The binder covered a helical surface of an Arc family DNA-binding protein from Xanthomonas, where leucine, methionine and aromatic side chains lay among charged ones. The binder itself was a helical miniprotein of 94 residues, which met this surface with its first two helices.

The target sequence was: MTIDPQFKLRLPSDLKARLEVIAAREKKSLTAVIVQRLEESFPSLLAEMIATREAELRAIAGDLAVTRKRIADIEDVLAAGGLSGPARRELGEELESMRELLKLREFLESYCQKQLDDLVHWLSGDKAAKA

The starting binder was: SLMYIKQQTISLLIKSWRFIMRGIDRGKVNKKKAFKVLYKLADILKKVVNEDKSLGELKEVVEETRSLVDEVLDPGSEPYKELDKQAKDIRKLM

The predicted pose of the binder on its target:
Amino acid sequence: MTIDPQFKLRLPSDLKARLEVIAAREKKSLTAVIVQRLEESFPSLLAEMIATREAELRAIAGDLAVTRKRIADIEDVLAAGGLSGPARRELGEELESMRELLKLREFLESYCQKQLDDLVHWLSGDKAAKA
Amino acid sequence: SLMYIKQQTISLLIKSWRFIMRGIDRGKVNKKKAFKVLYKLADILKKVVNEDKSLGELKEVVEETRSLVDEVLDPGSEPYKELDKQAKDIRKLM
Repeated sequence: MTIDPQFKLRLPSDLKARLEVIAAREKKSLTAVIVQRLEESFPSLLAEMIATREAELRAIAGDLAVTRKRIADIEDVLAAGGLSGPARRELGEELESMRELLKLREFLESYCQKQLDDLVHWLSGDKAAKA
Repeated sequence: SLMYIKQQTISLLIKSWRFIMRGIDRGKVNKKKAFKVLYKLADILKKVVNEDKSLGELKEVVEETRSLVDEVLDPGSEPYKELDKQAKDIRKLM
């Protein structure tokens, strides 16, 4: 069962009159005009979800860059030699940890991108339906 | 709508992952436990993305995600509090 909820709303008289002029001009109910104006005042829900995924992807990309740089730095130190046995083992353990984080961050990036692509595709269909 | 709740659940999963990884980076969490939880969250994310989940199944995902976060993050920390609030907000949609 899909019934829109109802509630009472008090409007200033001059605002109501302006909405009634618009409703008459566009041949719409007062309710339809109000709903349309409220929807237009918010970013669409879909656009908001897309913006969120884009922001998440930018953050993940930054994390990846830092992780890749740290891995390269550790590899350079290890290749240069001259470390004690304990120091070499400690950096080797950190390198293993960073490589594991890299794989996890790449996984997260791929799934976040997949979700963004799906949302963008859905938005294209939604714009076409409204046009 | 079910799609909106799904997307909010995915956001919770992504943020949970990012906050746990931040905990690893900053030395604020047990590394072994954190990686174990991250792999479990990866499996959950794959299922939410690839399968048609019911509302009840999404509710289970939110509760499981919260339980996994509890294993790693300190309840008094700001990252934990932020995730807890987000999970509660999603539950209200259900």

All structures and effects on binding were computed predictions rather than measurements. Each design was compared with its parent, the best sequence up to that point, and mutations were carried forward only when a design became the new parent.

When L38M was made, predicted recognition of the target continued essentially unaltered. Leu38, on the binder's second helix, rested against target Leu104, and methionine did the same. The site appeared to accept either hydrophobic side chain, and leucine was retained.

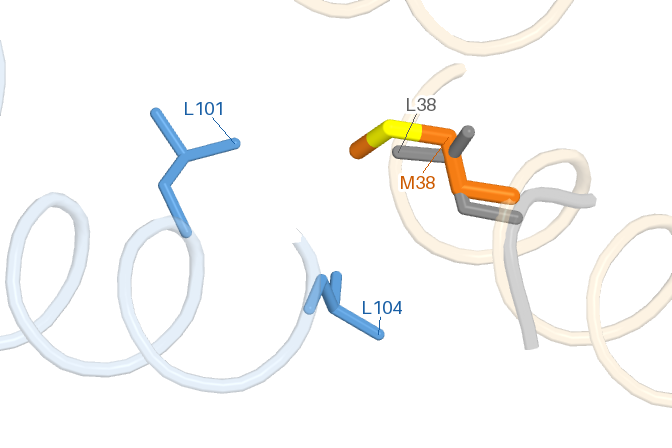
L38M beside target Leu101 and Leu104, with the old side chain in gray, the new one in orange and target residues in blue. Throughout, dashed lines are the polar contacts of just the one model drawn; the text follows the consensus of the predictions, so the two can differ.

With I14R included, the binder was predicted to underperform the parent by a wide margin. Ile14, on the first helix, lay against target Glu56, Leu108 and Cys112. Arginine kept these neighbours, forming a salt bridge to Glu56 and a hydrogen bond to target Gln115, but brought its charge close to target Arg53. Binder Tyr4 and Lys46 also lost contact with target Met49 and Phe107, respectively. Repulsion in a partly hydrophobic site probably outweighed the new bonds.

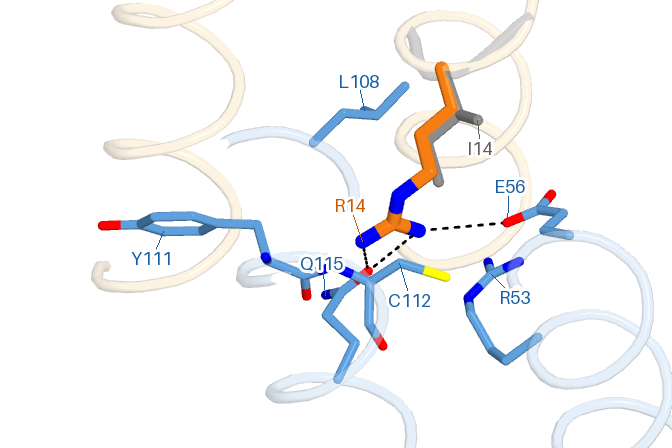
I14R, with the old binder laid onto the new pose, among target Arg53, Glu56, Leu108, Cys112 and Gln115.

The models indicated that S11Y would probably compromise binding. Binder Ser11 had hydrogen bonded to target Arg53, whereas tyrosine leaned on target Thr52 and Glu56 instead. A small hydroxyl group may have suited this polar patch better than a bulky ring.

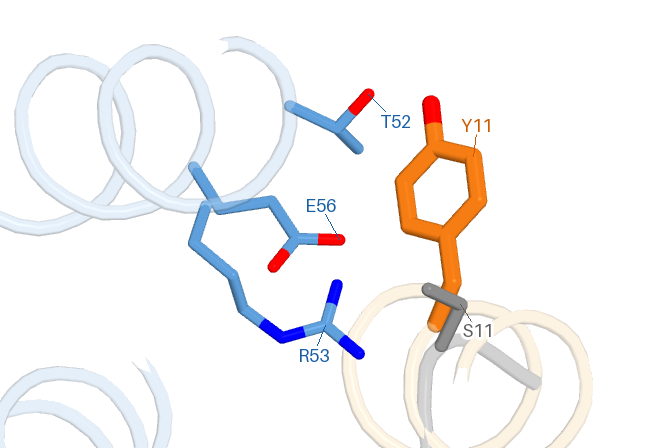
S11Y near target Thr52, Arg53 and Glu56.

Engineering Y39S into the binder gave the target a looser predicted partner. Tyr39, on the second helix, hydrogen bonded to target Glu100 while lying across that residue and Leu104. Serine made no lasting contact, presumably because its hydroxyl could not reach the target without the intervening ring.

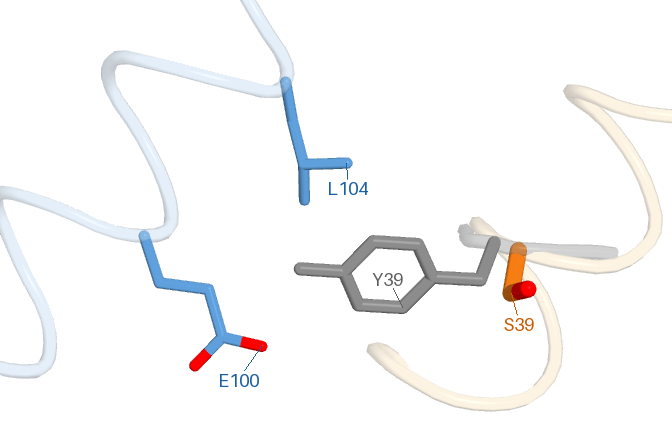
Y39S opposite target Glu100 and Leu104.

Once Q7K was made, modelled recognition deteriorated. Gln7, on the first helix, had touched target Met49 and Leu119 and held target Arg53 through hydrogen bonds involving both side chain and backbone. Lysine retained only Met49, while binder Ile14 and Val49 lost contact with target Glu56 and Gln115, respectively. A positive amine cannot accept a hydrogen bond from arginine as an amide can, which plausibly explained the decline.

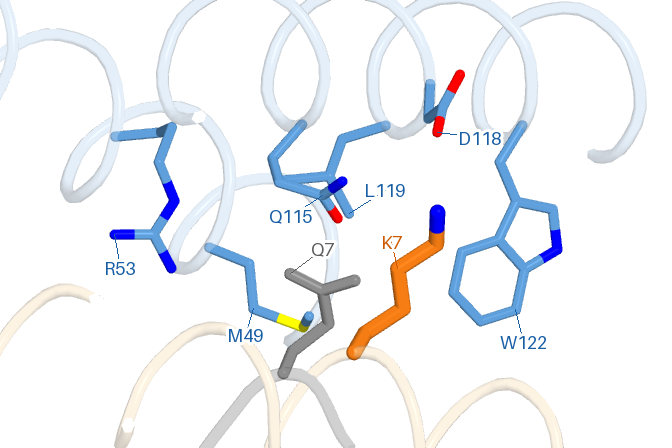
Q7K among target Met49, Arg53, Gln115 and Leu119.

As long as Q7N and L45Y were both included, the binder was expected to outbind the parent. Asn7 gave up target Leu119 but preserved the Met49 contact and the hydrogen bonding to Arg53. On the second helix, binder Leu45 had touched only target Tyr111; tyrosine also reached target Leu108 and hydrogen bonded to the backbone of Cys112. Elsewhere, binder Met3 gained target Met49, and binder Ile14 lost target Cys112. Neither mutation was tested alone, so the gain belonged to the pair, and this design became the parent.

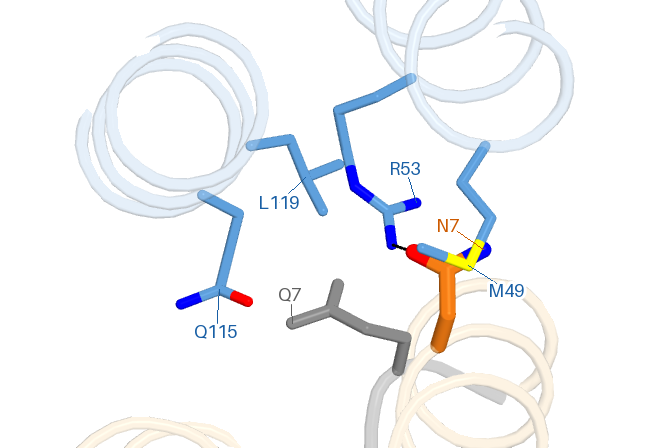
Q7N with target Met49, Arg53, Gln115 and Leu119.

R18I was judged likely to improve binding. In the parent, Arg18 on the first helix contacted target Ala59 and Ile60 and formed a salt bridge with Asp63. Isoleucine kept only Ile60, but binder Arg22 took over the bridge, and binder Lys15 settled against target Glu56, although binder Ser11 lost its bond to target Arg53. The benefit may have come from matching two hydrophobic side chains while a neighbour satisfied the acid. R18I was carried forward.

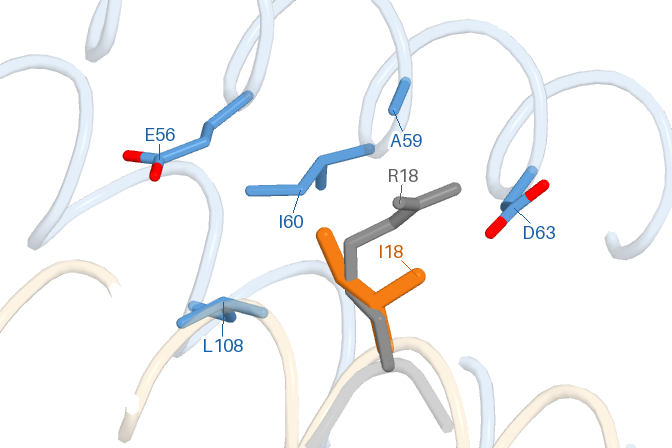
R18I facing target Glu56, Ala59, Ile60 and Asp63.

With I10L and A42L engineered in, the binder was modelled as an essentially unchanged partner. Binder Ile10 had rested on target Gln115, and binder Ala42 on target Phe107. Leu10 only grazed target Arg53 and Gln115, Leu42 only brushed target Phe107 and Tyr111, and binder Lys46 lost its contact with Phe107. The leucines added no firm packing, and neither was kept.

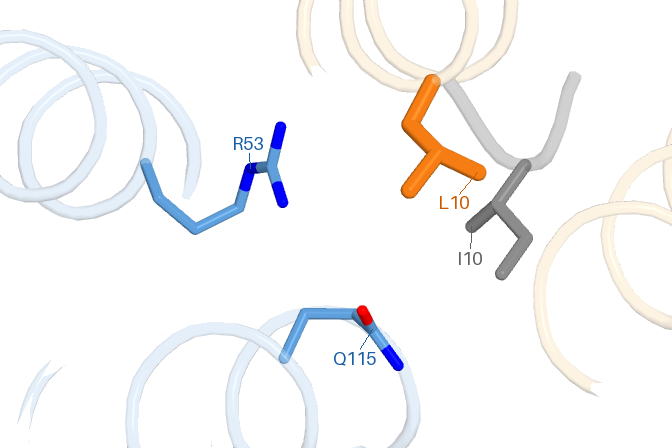
I10L beside target Arg53 and Gln115.

When E82I was made, computed recognition stayed much as it was. This position lay on the binder's fourth helix, where neither glutamate nor isoleucine engaged the target. The bond from binder Tyr45 to the target Cys112 backbone, which had lapsed in the parent, reappeared without evident benefit.

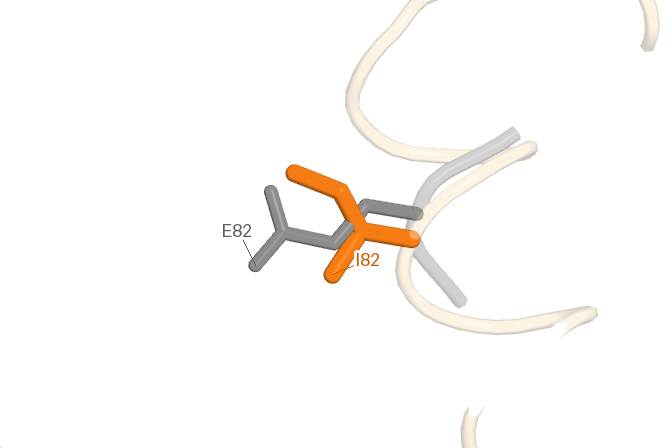
E82I, with no target residue near enough to be drawn.

Carrying K53L, the binder was predicted to track the parent closely. Lys53 sat in a binder loop with no persistent target contact, and leucine found none either, so removing the charge apparently mattered little.

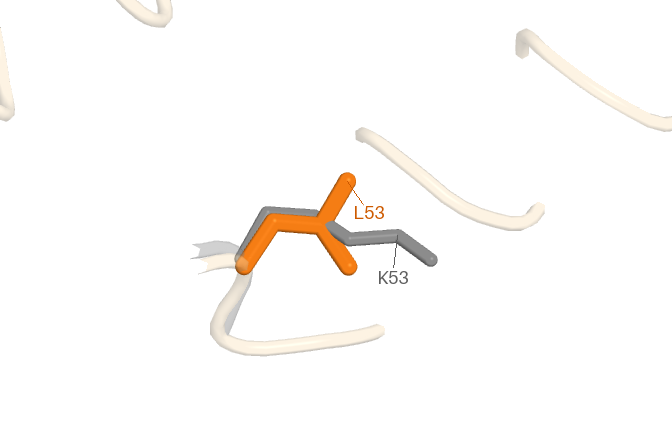
K53L, with no target residue within drawing range.

F35E, according to the models, would probably compromise binding. Phe35, on the binder's second helix, covered target Glu100, Leu101 and Leu104, whereas glutamate scarcely reached Leu101. The likely cost was the loss of a broad nonpolar surface over the leucines, perhaps compounded by placing an acid near Glu100.

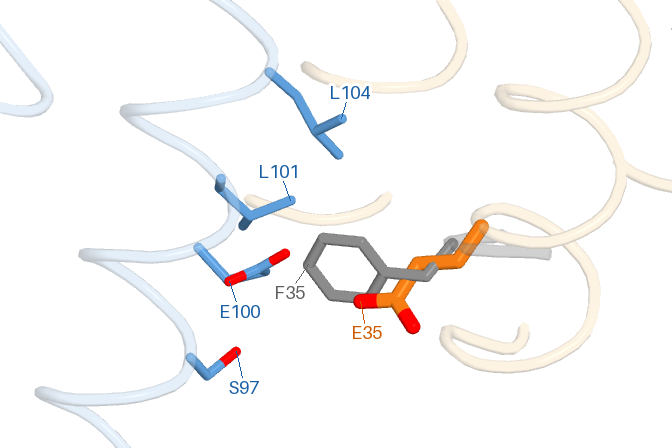
F35E among target Ser97, Glu100, Leu101 and Leu104.

Introducing Y4V and R22N together made the binder a far looser predicted partner. Binder Tyr4 had lain against target Leu45 and Met49 and hydrogen bonded to Glu48; the smaller valine kept only Leu45. At the other end of the first helix, Asn22 exchanged the salt bridge with target Asp63 for a hydrogen bond to target Arg105. Binder Lys15 also left target Glu56. Both ends of the helix thus lost contacts, and their contributions could not be separated.

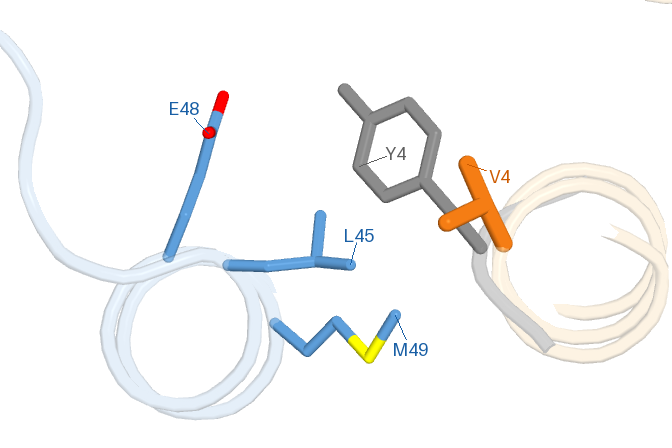
Y4V against target Leu45, Glu48 and Met49.

When R22D was made alone, predicted recognition deteriorated sharply. Aspartate abandoned the salt bridge to target Asp63 and made only glancing contact with target Arg105, while binder Lys31 lost its contact with target Ser97. The result suggested that a long, positive side chain opposite Asp63 was important, although the new acid may also have been repelled.

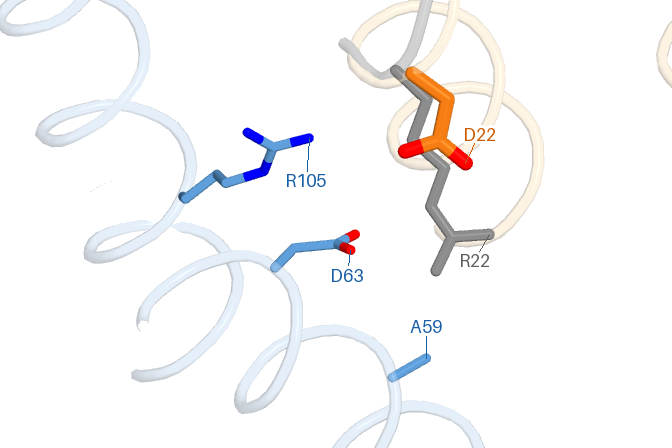
R22D near target Ala59, Asp63 and Arg105.

With R66I included, the binder was expected to keep pace with the parent. Neither arginine nor isoleucine at this site on the third helix made sustained contact with the target, consistent with a position outside the interface.

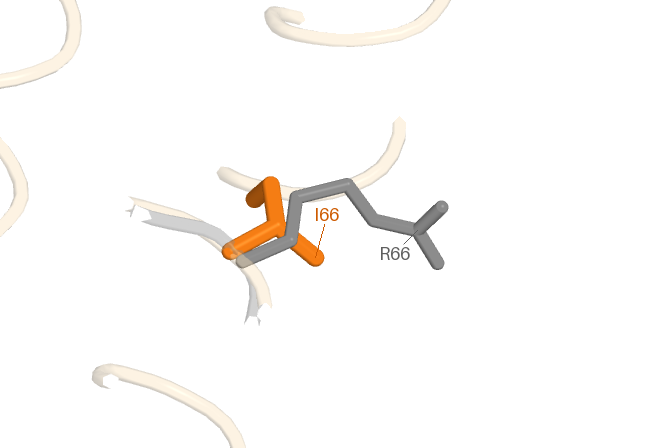
R66I, with no target residue close enough to appear.

Together, I18F and F35H were predicted to compromise binding severely. Binder Phe18 contacted target Ala59 and Asp63 in place of Ile60, and binder Arg22 no longer lay against Asp63. His35 hydrogen bonded to target Ser97 and kept Leu101, but surrendered Glu100 and Leu104. Binder Lys15 and Lys31 also lost contacts, though Tyr45 regained its bond to target Cys112. Crowding at position 18, poorer hydrophobic cover at 35, or both could have been responsible.

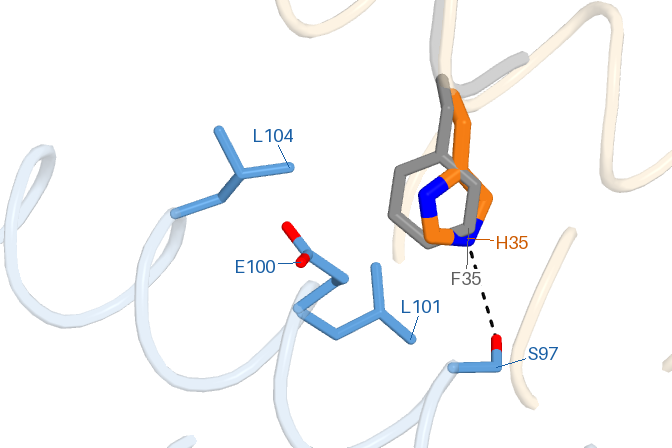
F35H with target Ser97, Glu100, Leu101 and Leu104.

Engineering in I10V left the target with an equivalent partner in the models. The shorter valine only skimmed target Arg53 and Gln115, where isoleucine had rested on Gln115. As the earlier leucine design had suggested, close packing at binder position 10 seemed to contribute little.

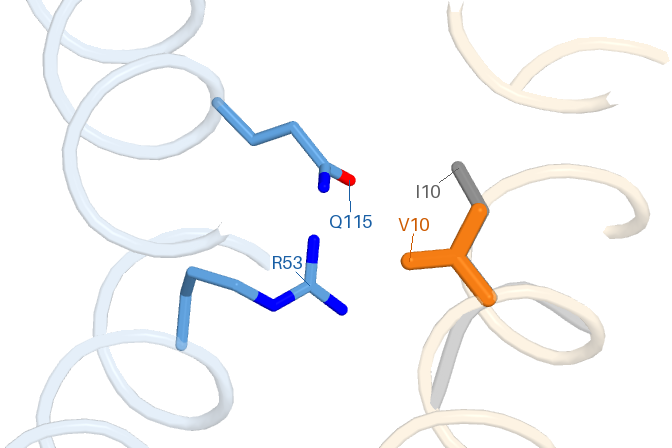
I10V next to target Arg53 and Gln115.

When M3F and Y45L were made, computed recognition remained about the same. Binder Met3 had touched target Trp122, and phenylalanine added Met49 and Leu119. Returning binder position 45 to leucine preserved target Tyr111 but sacrificed Leu108. A gain may have offset a loss, or both mutations may have been nearly neutral; neither was adopted.

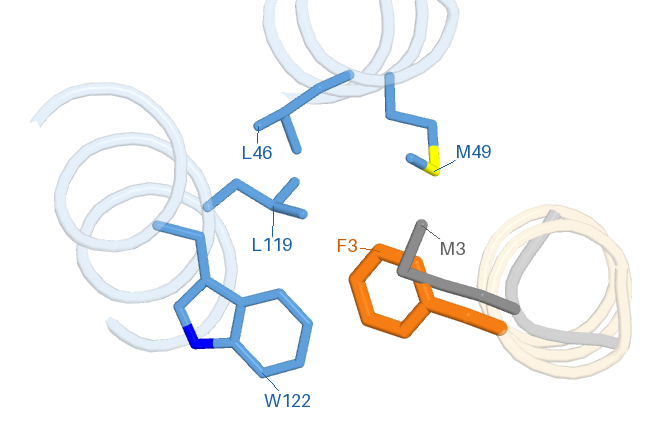
M3F among target Leu46, Met49, Leu119 and Trp122.

With N7Y and F35K included, the binder was predicted to fall far short of the parent. Binder Tyr7 contacted target Met49, Arg53 and Leu119 and bonded to the Met49 backbone, but lost the hydrogen bond to Arg53. Binder Lys35 formed a hydrogen bond with target Ser97 and a salt bridge with Glu100, while leaving Leu101 and Leu104. Binder Tyr45 gained target Phe107, whereas binder Lys31 and Val49 lost contacts. Neither mutation could be singled out, but the result fitted the earlier designs in which a polar residue replaced Phe35.

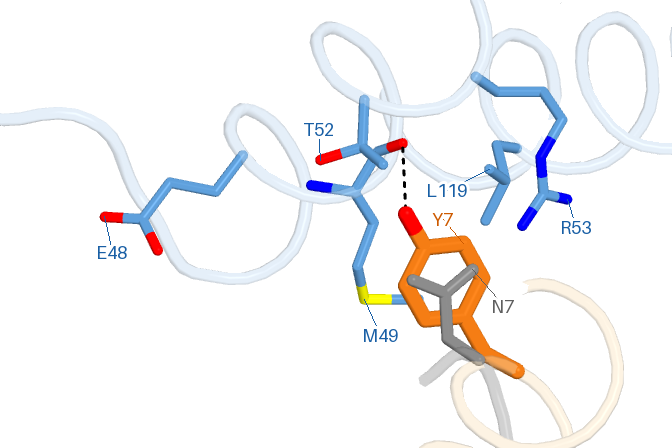
N7Y beside target Glu48, Met49, Thr52, Arg53 and Leu119.

The models indicated that W17L would probably improve binding. Trp17, on the first helix, had spanned target Leu104, Phe107 and Leu108, and leucine touched only Leu108. However, binder Tyr45 now lay against Phe107, and binder Asn50 hydrogen bonded to target Tyr111. Removing the large indole may have let the second helix seat better, although the contacts alone did not establish this. W17L was retained.

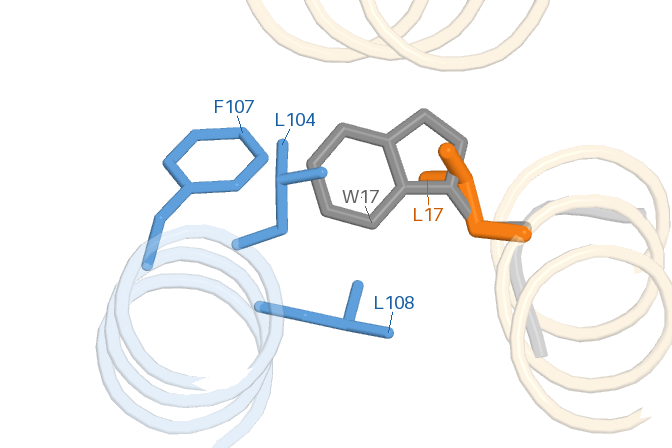
W17L against target Leu104, Phe107 and Leu108.

This design, carrying Q7N, W17L, R18I and L45Y, was the best overall, with a confidently modelled interface and far better predicted binding than the starting binder.

Its sequence was: SLMYIKNQTISLLIKSLIFIMRGIDRGKVNKKKAFKVLYKLADIYKKVVNEDKSLGELKEVVEETRSLVDEVLDPGSEPYKELDKQAKDIRKLM

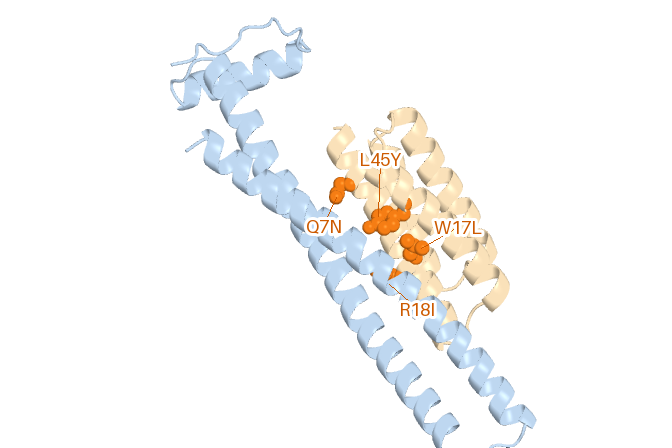
The whole final complex, with the target in pale blue, the binder in pale orange and side chains that differ from the start as orange spheres.

Overall, the predictions favored hydrophobic cover over target Leu101, Leu104, Phe107, Leu108 and Tyr111, bordered by specific polar contacts. On the binder's first helix, this meant aliphatic residues at 14, 17 and 18, an amide at 7 for target Arg53, a small polar residue at 11, and arginine at 22 for target Asp63. On the second, it meant phenylalanine at 35 over the leucines and tyrosine at 39 reaching target Glu100. Binder Tyr4 and Tyr45 combined packing with hydrogen bonding, though they were only varied alongside other mutations. Binder positions 10 and 38 tolerated conservative changes, and mutations at 53, 66 and 82 offered nothing. The predictions disfavored positive charge near target Arg53, an acid opposite target Asp63, a bulky ring at binder position 11, a short side chain at 39 and polar replacements at 35.